The target is a NIPSNAP domain-containing protein from Sphingomonadaceae.

Target sequence: MSTATTIYVIDEIVALPGKGRALLEAYHERYAPGARARGMALDRVLVSPPMWLDDDSNTITISWTIQGAPAWWGMSFQSRNDPGVADWWAEVDEMIVRRSRHFATAESDIAEICNV

Starting minibinder sequence: SEEVMKLIRRLLQELKERTKNATEDEFMDVAEEKFLKFKKLVKDPKDQAVFARKLMIVEKDFLRRLAQ

Predicted complex (target, then binder):
């Protein structure tokens, strides 16, 4: 649709030492299917440093796209109202040093989104 | 349209008033109520996008105040 501006949903997750690969595998298996069902499309997964560490923490960055602010709100409400999402984060947090989620748009779309 | 913008302002003001001292969970409950009400009344995708974007600003301002 002509009114859809891509919104990026970006997770940055620092895994406990040695847990990076297991965390990402669980994310793909347990979180990602629901995220796709809520309208999120996987954009990319980045692993830092660019190797799995056995004795130290990896930082994993996962970006998703969703088409438009209305869809973003719909996804957000669905996620909030799904106890499986809360259960997922509660369980996986035992493998995580810290995590954050940010929302963004491409620089080229800023003027369209900032019409308030 | 002027009527749609009036509705947008009314719903967002109601959200702000009802959530002055709310938790994040309470804010999101009211935000969902207003989002669904707007979506039921206004079908134009362009207008829905305007409301959704303004709602994102209201949430950002709420979260900033909550962090204080």
């Amino acid at each position: 649709m002509s009114t859809a501006t891509t919104i990026y949903v970006i997770d940055e997750i620092v895994a406990l030492p040695g847990k990076g690969r297991a965390l990402l595998e669980a994310y793909h298996e347990r979180y990602a299917p629901g995220a796709r069902a809520r309208g999120m499309a996987l954009d990319r997964v980045l692993v830092s440093p660019p190797m799995w560490l056995d004795d130290d923490s990896n930082t994993i960055t996962i970006s998703w796209t969703i088409q438009g602010a209305p869809a973003w709100w719909g996804m957000s409400f669905q996620s909030r109202n799904d106890p499986g999402v809360a259960d997922w984060w509660a369980e996986v947090d035992e493998m995580i040093v810290r995590r954050s989620r940010h929302f963004a748009t491409a620089e080229s779309d800023i003027a369209e989104i900032c019409n308030v | 349209s002027e009527e749609v913008m009036k509705l947008i302002r009314r719903l967002l003001q109601e959200l702000k008033e009802r959530t002055k001292n709310a938790t994040e969970d309470e804010f999101m409950d009211v935000a969902e109520e207003k989002f669904l009400k707007f979506k039921k009344l206004v079908k134009d995708p362009k207008d829905q996008a305007v409301f959704a974007r303004k709602l994102m600003i209201v949430e950002k301002d709420f979260l900033r105040r909550l962090a204080q």

Every structure and outcome described here is a computational prediction, and none has been confirmed by experiment.

The replacements Arg10Lys and Arg53Lys, placed together in the starting binder, seem to favor predicted binding, and this mutant becomes the baseline. Position 10, in helix 1, has no lasting target contact either way. In helix 3, Lys53 keeps the arginine's hydrogen bond to the backbone of target Glu112 and its contact with Ile113, while adding a salt bridge to Glu112 and packing against Val116. That makes position 53 the likelier contributor, though it is not tested alone.

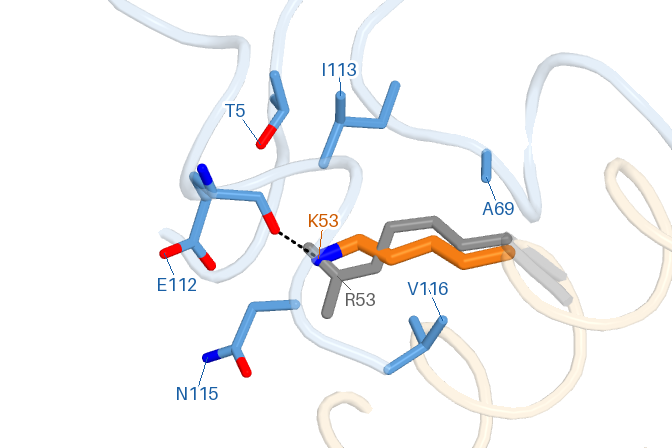
Arg53Lys, with the old side chain gray, the new one orange, and target residues including Glu112, Ile113 and Val116 blue. Each close-up shows one of several predicted models, with close polar atoms joined by dashes; the text counts only contacts that most of the models share.

Next is the binder carrying Glu59Asp, which is predicted to underperform the baseline. Glu59, in helix 3, lies against target Trp73. Aspartate has the same charge but is one methylene shorter, and apparently cannot reach the ring. New contacts elsewhere, including binder Leu66 with target Phe103, do not compensate.

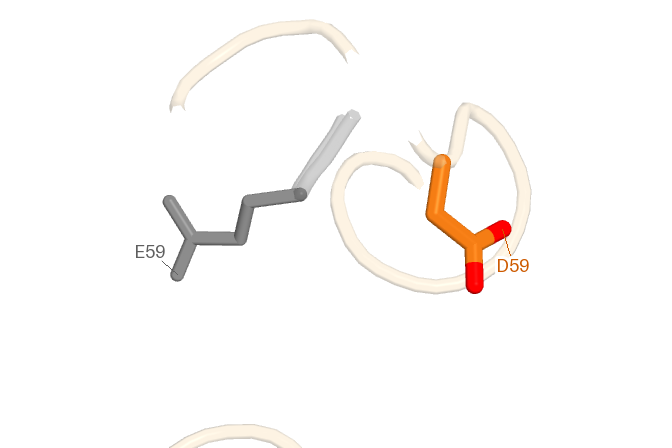
Glu59Asp, with the old binder laid onto the new pose and no target residue near enough to draw.

For the mutant combining Glu32Phe and Ala52Trp, the computed result is a large loss of binding. In the baseline, Glu32 in helix 2 leans on target Phe77 and hydrogen-bonds to Asn81, while Ala52 in helix 3 nestles against target Ala69 and Pro70. The mutant cannot be placed reliably, so crowding by the new rings is only a guess.

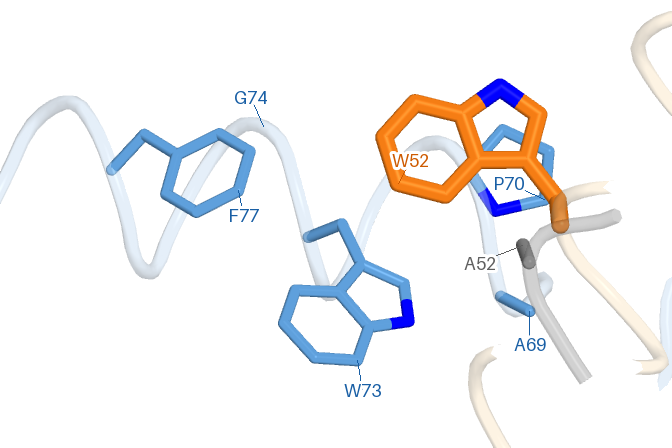
Ala52Trp with target Ala69, Pro70, Trp73 and Phe77.

Carrying Pro45Ala and Ala52Val, the binder is expected to bind far worse than the baseline, and again its placement is uncertain. Binder Pro45 only grazes target Thr3, whereas Ala52 sits close enough for a backbone hydrogen bond to target Trp73. I suspect the branched valine, although losing proline could also alter the start of helix 3.

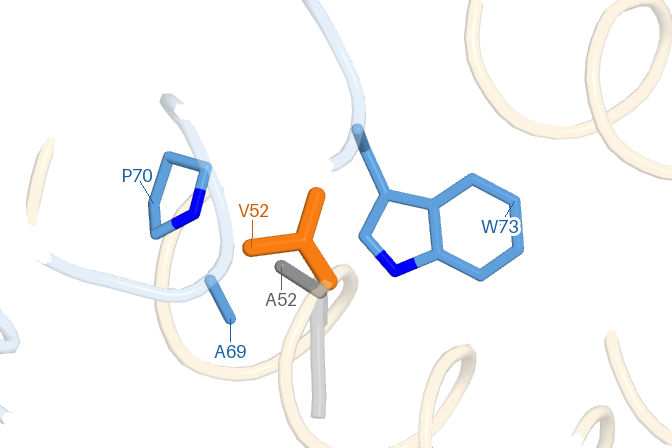
Ala52Val with target Ala69, Pro70 and Trp73.

Putting Glu32Val and Pro45Tyr into the baseline appears unfavorable to modelled binding. Val32 touches target Trp73, Ser76 and Phe77 but gives up the hydrogen bond to Asn81, and Tyr45 reaches target Ser2 and Pro70. Meanwhile binder Met28, Ala31 and Phe35 all lose target Phe77, which now meets binder Leu36. Helix 2 may be seated less well, through either replacement.

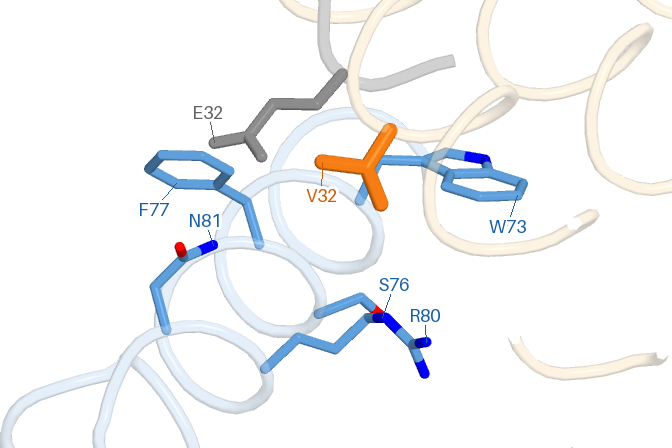
Glu32Val with target Trp73, Ser76, Phe77 and Asn81.

The following mutant carries Phe35Gly and falls far short of the baseline in predicted binding. From helix 2, Phe35 covers a hydrophobic patch made of target Pro70, Trp73 and Phe77. Glycine retains none of those contacts, and its flexibility may also weaken the helix.

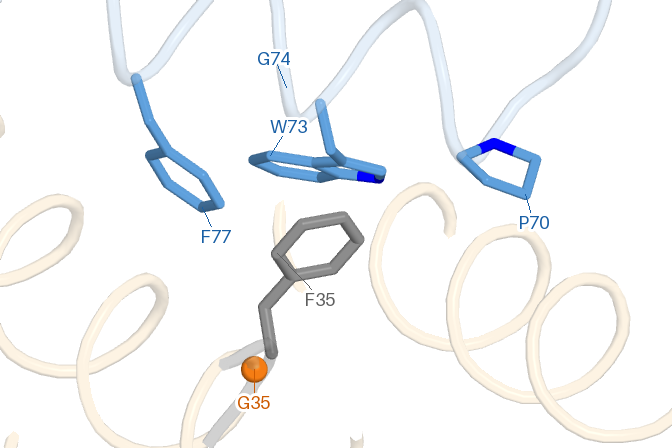
Phe35Gly with target Pro70, Trp73, Gly74 and Phe77.

When binding is computed for Ala52Leu, the result is a large loss relative to the baseline. Leu52 keeps target Pro70 and the backbone hydrogen bond to Trp73, but trades Ala69 for packing against Trp73. Binder Phe35 loses that tryptophan, binder Ala31 loses target Phe77, and binder Lys53 loses its hydrogen bond to target Glu112. The extra bulk probably wedges the surfaces apart.

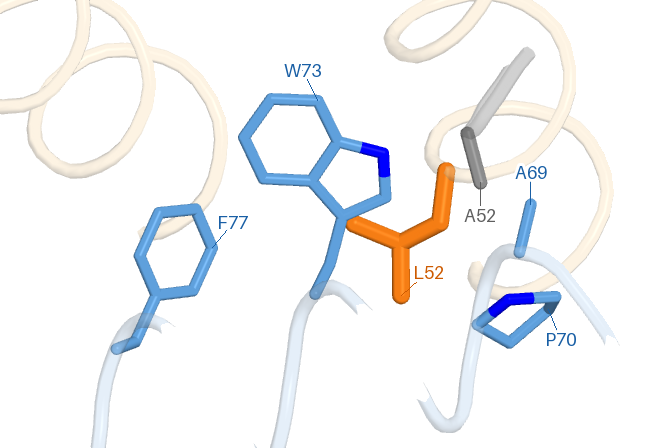
Ala52Leu with target Ala69, Pro70, Trp73 and Phe77.

With Lys60Val, the binder is predicted to bind better, and this becomes the new baseline. Neither residue at this helix 3 position holds a contact with the target, so direct interactions do not explain the gain. Binder Met56, one turn away, now reaches target Phe103, which hints at an indirect effect.

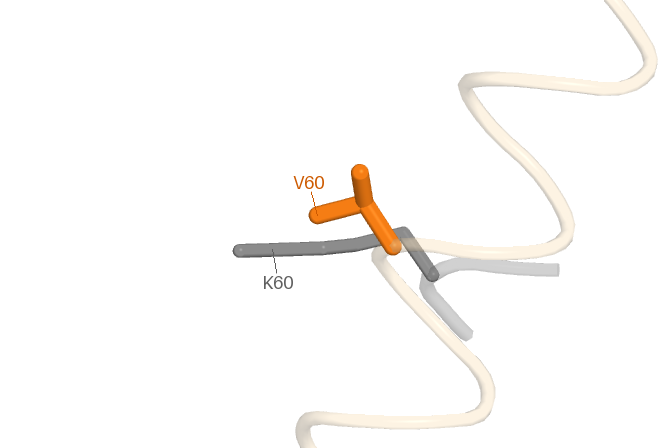
Lys60Val, with no target residue close enough to draw.

Ala49Trp, placed in this baseline, looks unfavorable to predicted binding. Ala49 in helix 3 only brushes target Pro70, while tryptophan rests against both Thr3 and Pro70, and binder Lys53 gains a hydrogen bond to the backbone of target Asn115. The added contacts leave the loss unexplained.

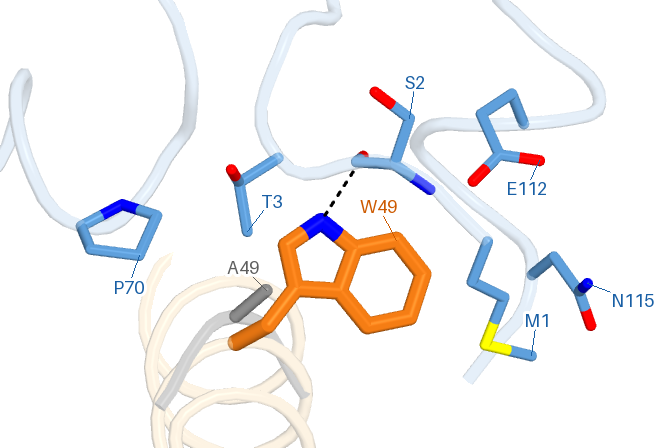
Ala49Trp with target residues including Thr3, Pro70 and Asn115.

Then comes the binder carrying Ala52Met, which is modelled to underperform the baseline by a wide margin. Methionine preserves the alanine's contacts with target Ala69 and Pro70 and the backbone hydrogen bond, and adds packing against Trp73. No lost contact accounts for the result, but it suggests that even a flexible side chain can be too large here.

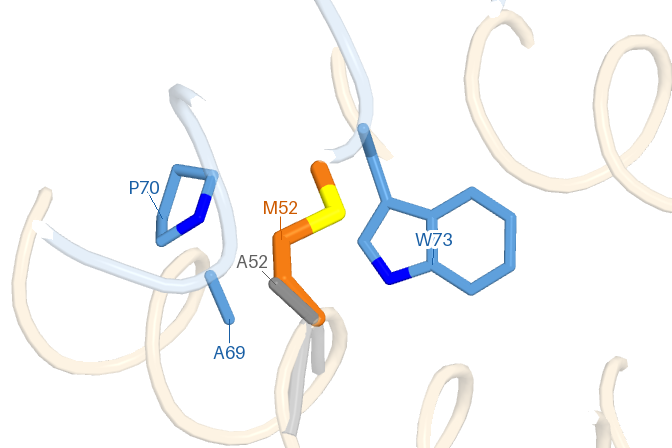
Ala52Met with target Ala69, Pro70 and Trp73.

For the Glu59Tyr mutant, computed binding shows a gain over the baseline, and the replacement is carried forward. Where glutamate meets only target Trp73, tyrosine lies against Trp72, Trp73 and Phe103. A broad ring plausibly suits this aromatic cluster, and a need for reach and packing surface would also explain the poorer showing of aspartate.

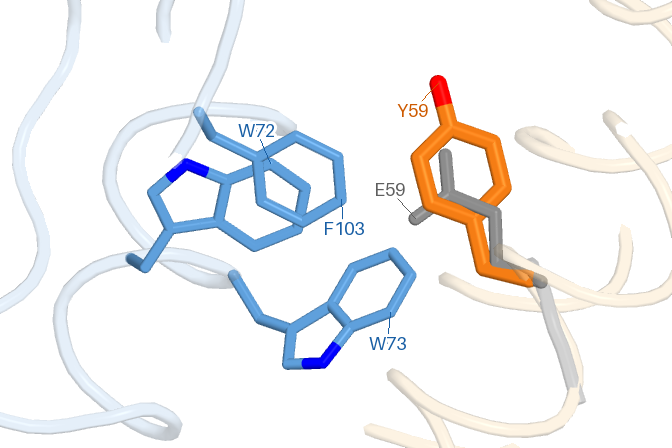
Glu59Tyr with target Trp72, Trp73 and Phe103.

Carrying Lys46Gln, the binder is expected to bind like the baseline, so lysine stays. Neither side chain engages the target consistently from this early part of helix 3, and the positive charge seems to matter little.

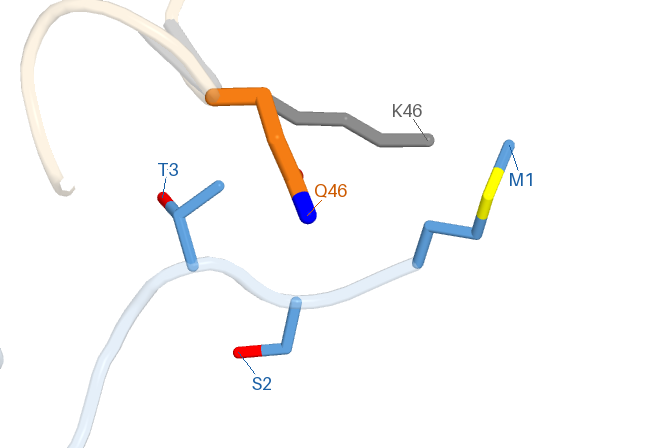
Lys46Gln with target Met1, Ser2 and Thr3.

Together, Ala31Tyr and Leu55Arg appear strongly unfavorable to predicted binding. In the baseline, Ala31 touches target Phe77 and Leu55 touches target Trp73. The mutant has no dependable placement from which to read new contacts. A bulky ring in a small space or a charge in a hydrophobic contact could each be responsible.

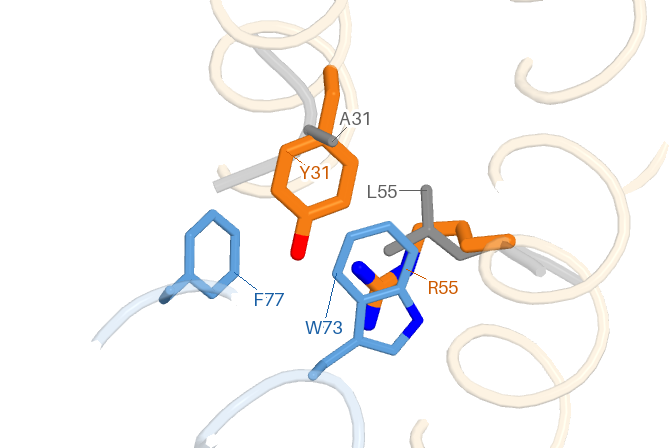
Ala31Tyr and Leu55Arg with target Trp73 and Phe77.

The next binder carries Ala31Leu and Ala52Lys, and its modelled binding is far below the baseline's. Leu31 keeps target Phe77 and adds Trp73, while Lys52 leaves target Ala69 and presses on Trp73. Some contacts form elsewhere, but binder Phe35 loses target Trp73 and binder Asp25 loses its salt bridge to target Arg80. The resemblance to Ala52Leu points to position 52, without clearing Leu31.

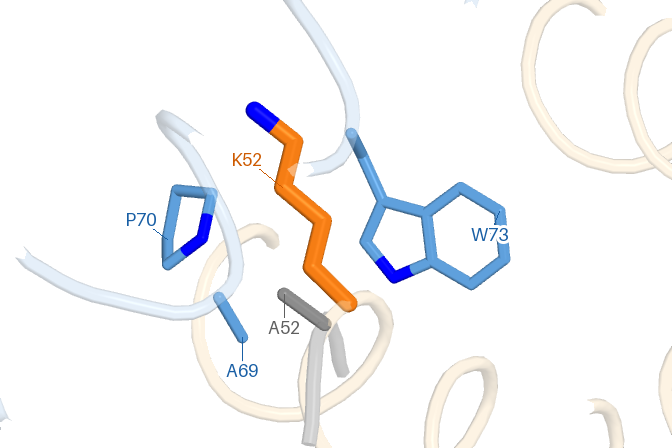
Ala52Lys with target Ala69, Pro70 and Trp73.

Binding computed for Met56Leu comes out level with the baseline, and methionine is retained. Met56 contacts target Ile7, Ala69, Trp72 and Phe103. Leucine gives up Ile7 but picks up target Trp73 and Ile113, apparently an even exchange on this hydrophobic surface.

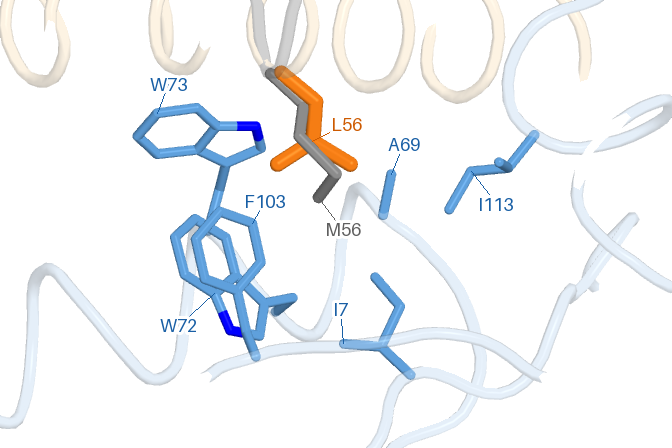
Met56Leu with target Ile7, Ala69, Trp72, Trp73, Phe103 and Ile113.

With both Ala52Ser and Met56Leu, the binder is predicted to bind much like the baseline, and neither is kept. Leu56 here meets target Trp73, Phe103 and Ile113. Ser52 reproduces the alanine's contacts with target Ala69 and Pro70, along with the backbone hydrogen bond to Trp73. Since Met56Leu is neutral alone, serine seems tolerated, which argues that size matters more than polarity at position 52.

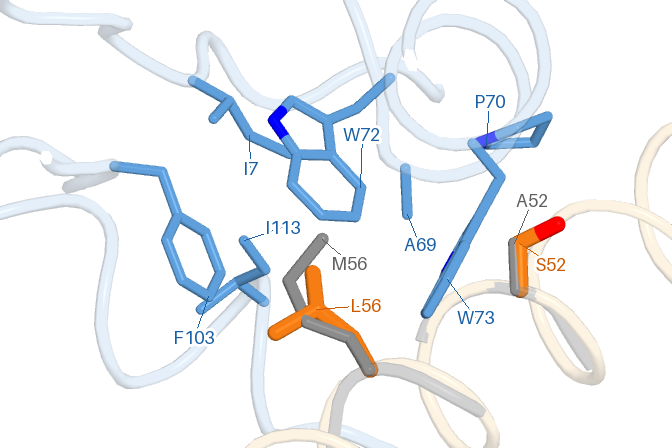
Met56Leu and Ala52Ser with target residues including Ala69, Pro70, Trp73 and Phe103.

Asp25His seems inconsequential for predicted binding and is not adopted. Asp25, in helix 2, holds target Arg80 through a backbone hydrogen bond and a salt bridge. Histidine keeps the former and swaps the latter for another hydrogen bond, while binder Glu32 forms its own salt bridge to Arg80, perhaps making up the difference.

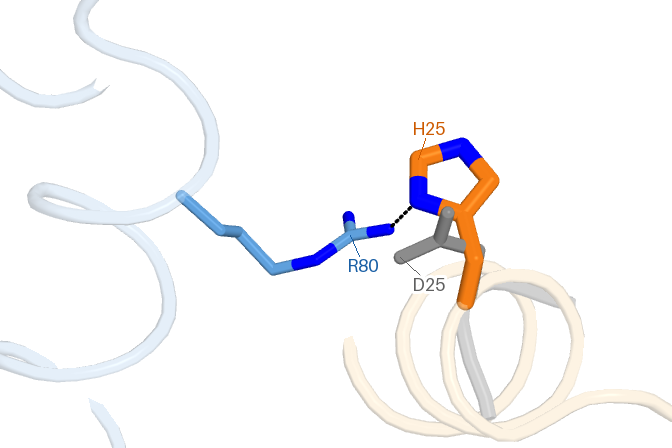
Asp25His with target Arg80.

Another mutant carries Met28Phe and Lys46Glu, and it matches the baseline in modelled binding without displacing it. Phe28 contacts target Trp73, Phe77 and Arg80 just as methionine does, and Glu46 only skims target Met1 and Thr3. Arg80 loses its backbone hydrogen bond with binder Asp25 and its salt bridge with binder Asp29, so those links are either modest contributors or offset here.

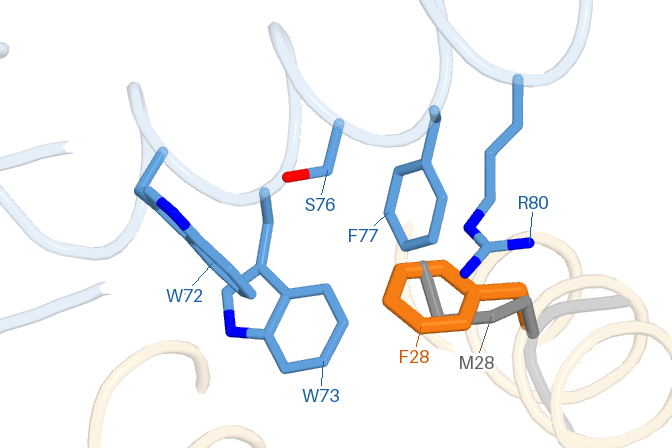
Met28Phe with target residues including Trp73, Phe77 and Arg80.

For Phe35Tyr, the binding prediction is parity with the baseline, so phenylalanine stays. The ring still rests against target Trp73 and Phe77, and tyrosine adds a hydrogen bond to the backbone of target Pro70, while binder Lys53 loses target Ile113. Set beside the glycine mutant, this suggests that the ring does most of the work.

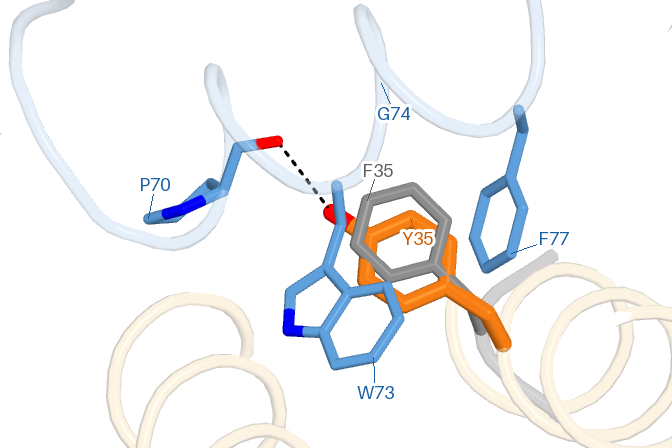
Phe35Tyr with target Pro70, Trp73, Gly74 and Phe77.

The best design of the series carries Arg10Lys, Arg53Lys, Glu59Tyr and Lys60Val. It is predicted to bind far better than the starting binder, and its interface is modelled with confidence.

Final sequence: SEEVMKLIRKLLQELKERTKNATEDEFMDVAEEKFLKFKKLVKDPKDQAVFAKKLMIVYVDFLRRLAQ

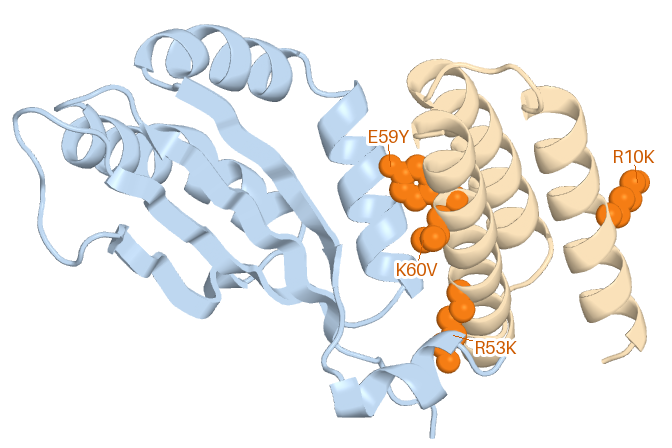
The whole final complex, with the target pale blue, the binder pale orange and the side chains that differ from the start as orange spheres.

The predictions favor a binder that fits two helices closely around the target's Trp73 and Phe77. On helix 2, that means an aromatic ring at position 35, either phenylalanine or tyrosine, and a sizeable hydrophobic residue at 28. On helix 3, it means methionine or leucine at 56 and tyrosine at 59 to reach target Trp72, Trp73 and Phe103. Above all, binder position 52 should stay as small as alanine or serine where it faces target Ala69 and Pro70. Binder Ala31 and Leu55 complete this core, though neither is varied alone.

Around the edge, the favored design sets Asp25 and Asp29 against target Arg80, Glu32 against target Asn81, and Lys53 against target Glu112, with some latitude in how Arg80 is held. Valine is preferred to lysine at binder position 60 despite making no steady contact, and charge at 46 seems unimportant. The predictions argue against enlarging positions 52 or 49, removing the ring at 35 and shortening the side chain at 59, even when such a replacement brings new contacts.